User: Which surface of ArsD, the arsenical resistance operon repressor from Listeria grayi, does this minibinder cover?

Target: MREIICYCLQDDPESEELEIFRETKKAIETEAFKRIMEKTPEMQLYIKTDSPEAFRKNRLVAQKLVDEGEAAFPLVFLDGAIYRSGKFIEMKELAALLNIGISIQREEE

Starting binder: SEEEEELSEEEKKAEEEARKKAEERLKELKEKLEEEGEEDKLYIYIFIYNYKDINGNLRVIIIDYVVPKPLKLQ

Here is the predicted structure of the unmutated complex.
Amino acid sequence: MREIICYCLQDDPESEELEIFRETKKAIETEAFKRIMEKTPEMQLYIKTDSPEAFRKNRLVAQKLVDEGEAAFPLVFLDGAIYRSGKFIEMKELAALLNIGISIQREEE
Amino acid sequence: SEEEEELSEEEKKAEEEARKKAEERLKELKEKLEEEGEEDKLYIYIFIYNYKDINGNLRVIIIDYVVPKPLKLQ
């Protein structure tokens, strides 16, 4: 089972990458999707201002903050190991890791 | 059993456009699988979700997933 856990120092409402992560998480957690995918992956996002205890409980996260400060974040874990530091996960990358296709369509006003 | 919610005209239009794109994506996947001789061995599932972004603009996320078909004995 695949596990993707992300740590961000603050929320960014303008971030497409955060939006896509959140909406993908909602989609794969529906009962309709769970019935089709045999091993549903786990996705989690921690924002430090909302969940400071999550940053303290993970020693690798706490150490990154001490050693590199804000530059280490966003910090992305894949299956319990650091996958990316300093940049969030992109849509195509997320899709590949989850073995799904992801597309966003918007209507401009 | 799903609850049906009434969609605004804007949401209906966006959903129809996303459905057309999803149908085109499905056609492309089927053609690729047919060229490889695998179309009859796979299910392709497409999930379509409406949501509003931070600015209130309607967006659609489309998820596709390809799985093997179960064996059919008759």

Reply: It covers a strand edge and the neighbouring helices. The binder's second strand forms backbone hydrogen bonds with target G101, S103 and Q105, while side chains from both its strands meet the target's acidic E16, E19 and E23 and hydrophobic F33, I36 and M37. All structures and outcomes here are computed, not measured.

User: Is it true that A14M+I63P+Y65R would leave binding unaffected?

Reply: No, predicted binding drops sharply, and no reliable pose emerges. Binder I63 originally rests against target F33, I100 and I102, and binder Y65 against I36 and M37. Proline may disrupt the strand and arginine may suit this hydrophobic patch poorly, but neither effect is isolated.

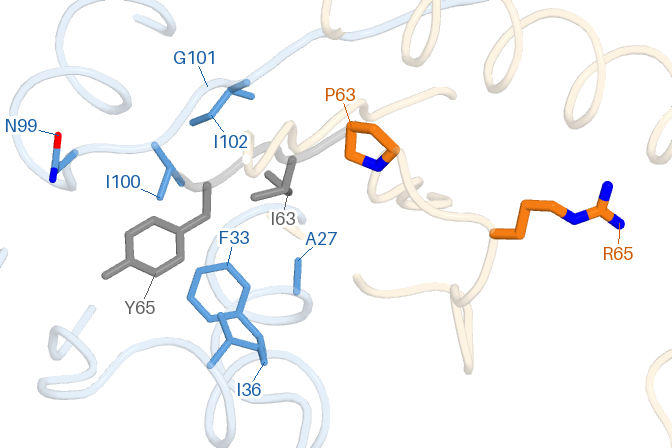
Y65R and I63P are overlaid on the earlier pose near target F33, I36 and I100, with old side chains gray, new ones orange and target residues blue. Each close-up shows one of several predicted models, with close polar atoms joined by dashes; the discussion ignores those that don't recur across predictions.

User: Say what N57S+R59G+D64E does to the interaction.

Reply: It greatly loosens the modelled interaction, leaving the binder's placement uncertain. Glycine cannot replace binder R59's salt bridges to target E16 and E19, which may contribute.

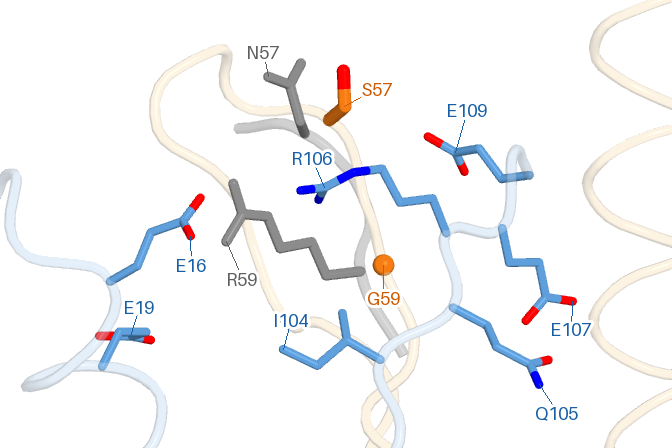
R59G and N57S appear near target E16, E19 and R106.

User: What does A14F+Y49F+I61L do to the strength of the complex?

Reply: It is predicted to strengthen it, and this becomes the working design, the base for further substitutions. In the binder's helix, A14 only grazes target E107, whereas F14 lies against Q105, R106 and E107. Binder F49 keeps target A27 but loses the hydrogen bond to T30, and binder L61 keeps target E23 and I104. The added aromatic packing may help, though the three substitutions share the credit.

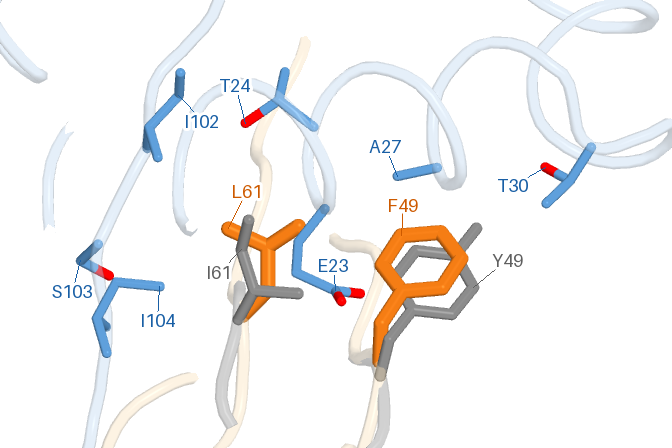
I61L and Y49F are shown with target E23, A27, T30 and I104.

User: Would F14M+Y51V+V60A leave binding unaffected?

Reply: No, computed binding falls steeply. Binder M14 reaches only target E107, and binder V51 loses the tyrosine's hydrogen bond to target E19 and its contact with I104. Binder A60 keeps the backbone pairing, so the lost rings seem the likelier cause.

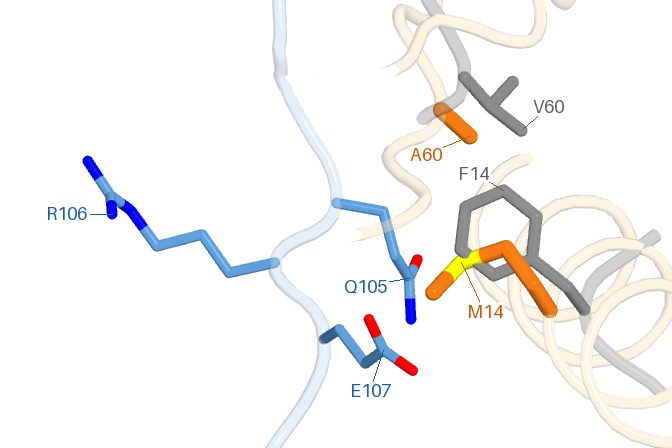
F14M and V60A appear beside target Q105, R106 and E107.

User: Say what K21N+V60E+I62V does to the interaction.

Reply: It loosens the predicted interaction severely, with no dependable arrangement. Binder V60 and I62 pair with target Q105 and S103 through their backbones. Glutamate favors strands less than valine does and might unsettle that pairing.

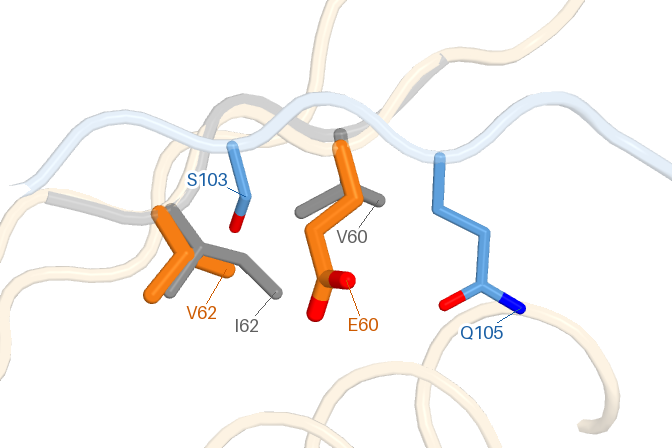
V60E and I62V are drawn with target S103 and Q105.

User: What does F49S do to the strength of the complex?

Reply: It weakens the modelled complex greatly. Binder F49 sits against target A27, whereas S49 hydrogen-bonds to target E107 in a different pose. This suggests that a ring here helps seat the first strand against the target helix.

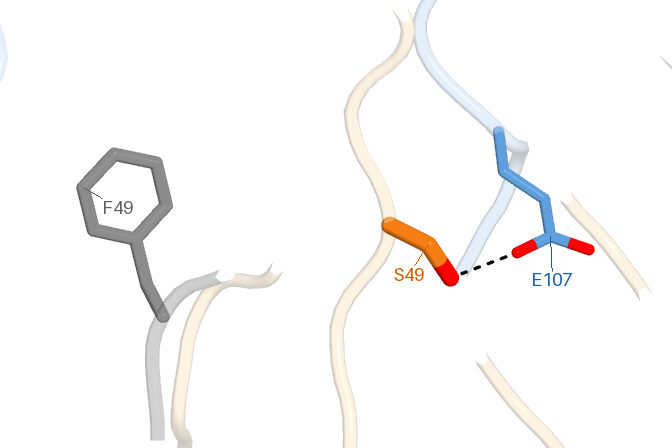
F49S is shown near target E107, with the old binder overlaid on the new pose.

User: Is binding unaffected by Y45L+I63W+D64H?

Reply: No, it is expected to drop sharply, and the pose is unresolved. Binder Y45 contacts target I36, and binder I63 fits against target F33 and I100. Tryptophan may be too bulky there, although the other substitutions could also matter.

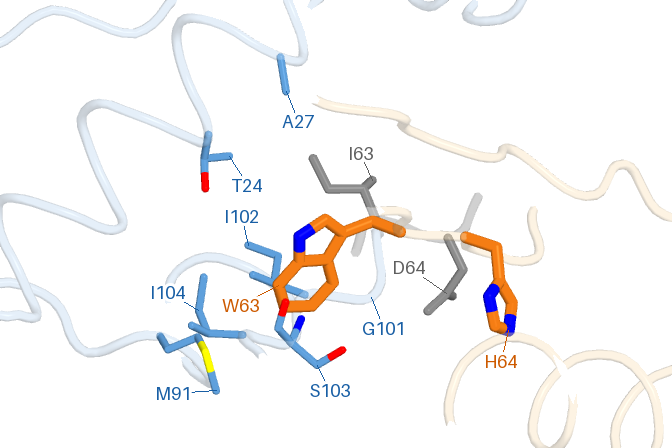
I63W and D64H are overlaid on the earlier pose near target A27, G101 and I102.

User: Say what N57K does to the interaction.

Reply: It tightens the predicted interaction and joins the working design. Binder N57 has no lasting target contact, while K57 brushes target E107. Binder A18 and I62 also gain contact with target Q105. Attraction between opposite charges is plausible, though the direct contact is faint.

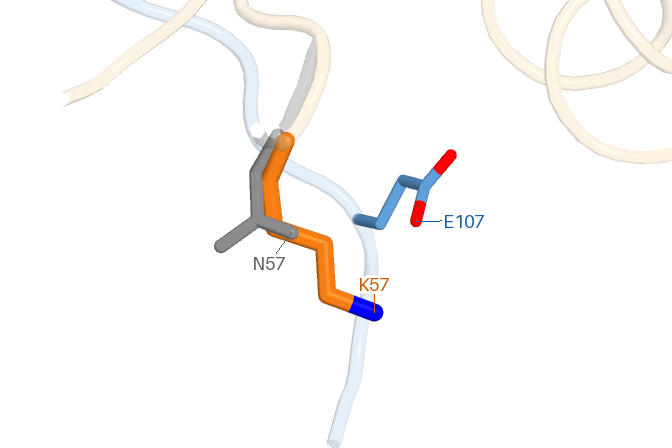
N57K appears beside target E107.

User: What does F14E+Y45H+I63S do to the strength of the complex?

Reply: It weakens it greatly in the prediction, which settles on no trustworthy pose. Polar replacements probably sacrifice packing against target F33, I36 and I100, and binder E14 could repel target E107.

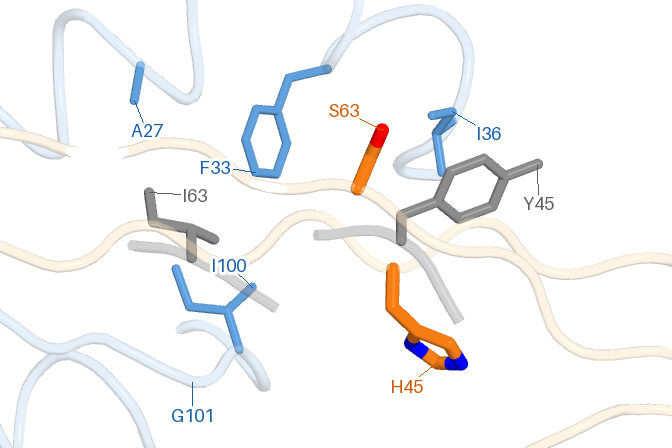
I63S and Y45H are overlaid on the earlier pose near target F33, I36 and I100.

User: Is it true that V60A alone would leave binding unaffected?

Reply: No, predicted binding rises, so the working design takes A60. Its backbone pairing with target Q105 persists, while binder L58 gains pairing with target E107 and binder K21 bonds to the backbone of target I104. Some packing on I104 and Q105 is lost, but a smaller side chain may let the strands pair further. The earlier drop with F14M+Y51V+V60A therefore probably reflects the other two substitutions.

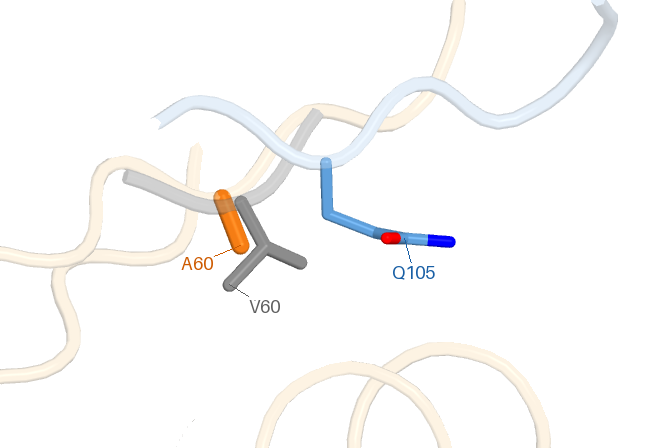
V60A is drawn with target Q105.

User: Say what Y45W+L61S+I62T does to the interaction.

Reply: It loosens the computed interaction drastically, leaving no convincing pose. Binder L61 lies against target E23 and T24, which serine may be too small to cover. Tryptophan might also crowd target I36, but these effects cannot be separated.

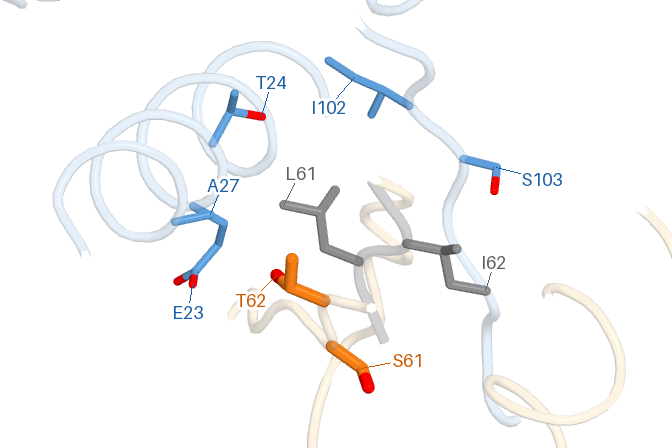
I62T and L61S are overlaid on the earlier pose near target E23, T24 and S103.

User: What does Y65I do to the strength of the complex?

Reply: Nothing notable is predicted, so Y65 stays. The tyrosine touches target I36, M37 and I100, while isoleucine touches F33 and M37. Either side chain apparently covers enough of this hydrophobic patch.

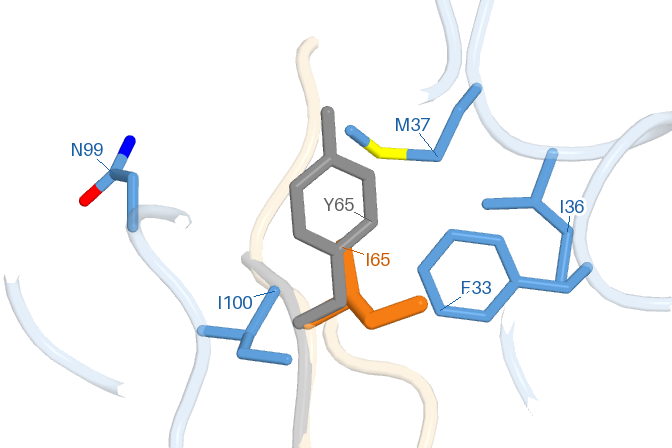
Y65I appears among target F33, I36, M37 and I100.

User: Would A60L leave binding unaffected?

Reply: No, modelled binding drops steeply. Backbone pairing with target Q105 survives, but binder K21 loses its hydrogen bond to target I104 and its packing against Q105. Leucine's bulk may displace the binder's helix, consistent with alanine outperforming valine.

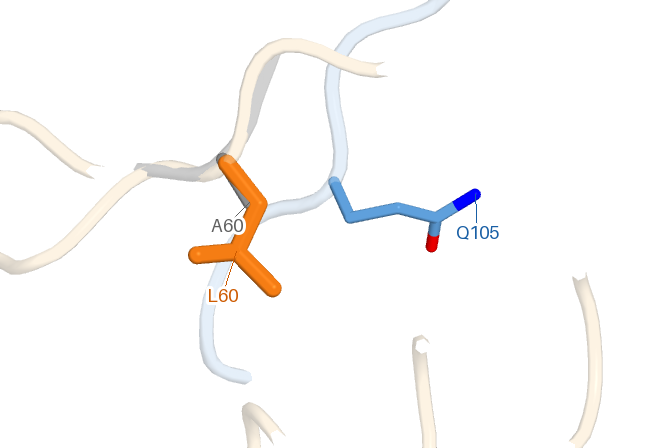
A60L is shown beside target Q105.

User: Say what F14L+R59K+I63P does to the interaction.

Reply: It greatly loosens the predicted interaction, and the binder has no clear placement. Binder F14 and R59 both lean on target R106, and their replacements may fit less well. Proline again could distort the pairing strand.

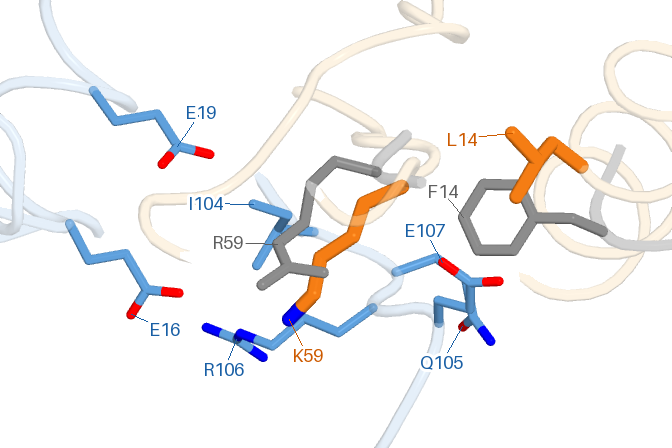
R59K and F14L are overlaid on the earlier pose near target Q105, R106 and E107.

User: What does E17K+K21R+L58S do to the strength of the complex?

Reply: It strengthens the modelled complex, and all three enter the working design. Where binder E17 only skims target Q105, K17 packs against it and bonds to the backbone of target E107. Binder R21 keeps the lysine's contacts, adding a hydrogen bond to target Q105 and a salt bridge to E109. Binder S58 retains its backbone pairing and adds a hydrogen bond to target E107. Positive charges and hydrogen-bond donors plausibly suit this acidic tail, though no single substitution can be credited.

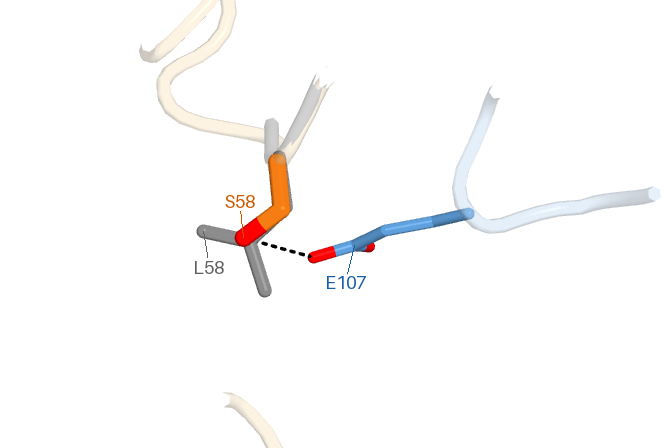
L58S appears next to target E107.

User: Is it true that D53N would leave binding unaffected?

Reply: Yes, predicted binding is essentially unaffected, and D53 stays. Both side chains hardly reach target E19. Binder R59 trades salt bridges with target E16 and E19 for one with E108.

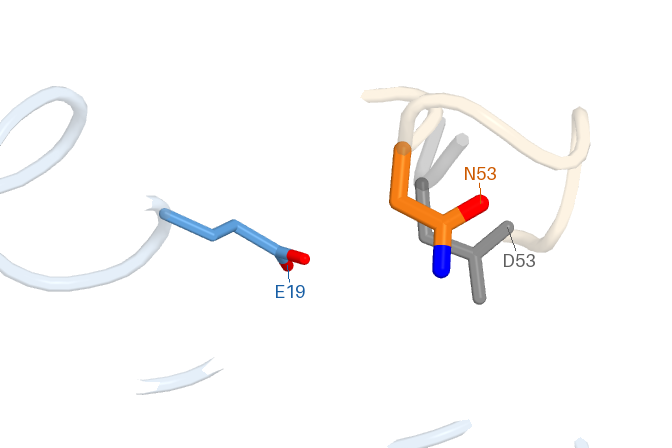
D53N is drawn with target E19.

User: Say what I54K does to the interaction.

Reply: Nothing notable; the computed interaction holds, and I54 stays. Lysine keeps this binder loop's contact with target P13 and adds a salt bridge to target E14. Contacts lost at binder S58 and Y65 may offset that gain.

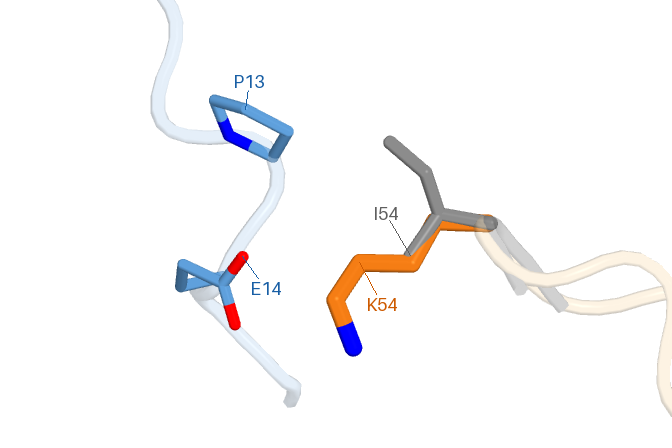
I54K appears beside target P13 and E14.

User: What does E15R+Y43F+N55K do to the strength of the complex?

Reply: Nothing notable is expected, and the working design is unchanged. None of the original residues touches the target consistently, and among the replacements only binder K55 grazes target E14.

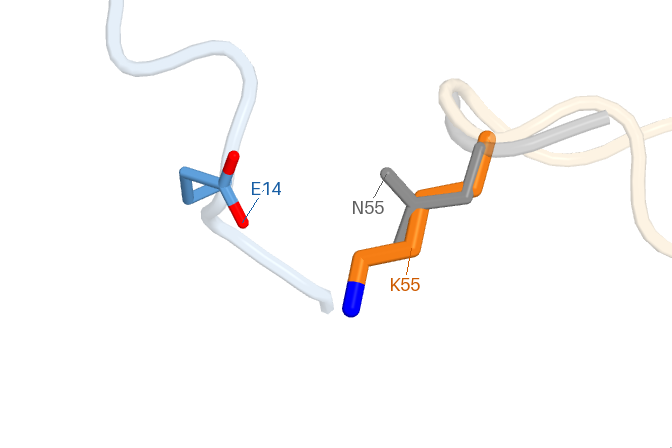
N55K is shown near target E14.

User: Which design comes out best overall?

Reply: The one carrying A14F+E17K+K21R+Y49F+N57K+L58S+V60A+I61L. It is predicted to bind far better than the starting binder, with a confidently modelled interface.

Its sequence: SEEEEELSEEEKKFEEKARKRAEERLKELKEKLEEEGEEDKLYIYIFIFNYKDINGKSRALIIDYVVPKPLKLQ

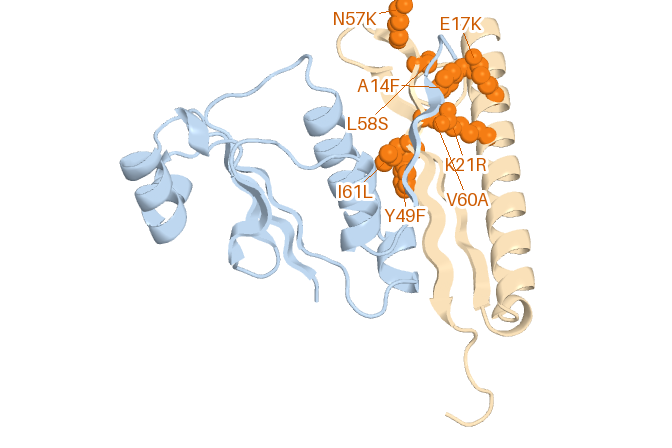
The whole final complex shows the target in pale blue, the binder in pale orange and side chains that differ from the start as orange spheres.

User: What does this target want from a binder?

Reply: The predictions favor a strand whose positions 58, 60, 62 and 64 pair with the backbones of target E107, Q105, S103 and G101, with a small side chain such as alanine at 60.

Against the target's helices, they favor aromatic binder residues at 49 and 51 and hydrophobic ones at 61 and 63, supported by Y45 and F47, with either tyrosine or isoleucine at 65. Binder R59 supplies salt bridges to target E16 and E19. Along the target's acidic tail, the preferred binder residues are F14 for packing, S58 for hydrogen bonding and positive side chains at 17, 21 and 57. Many of these preferences are inferred from contacts or combined substitutions.

The clearest things to avoid in the binder are serine at 49 and leucine at 60, each of which sharply lowers predicted binding alone. Proline, serine or tryptophan at 63 also looks risky, though each appears only alongside other substitutions.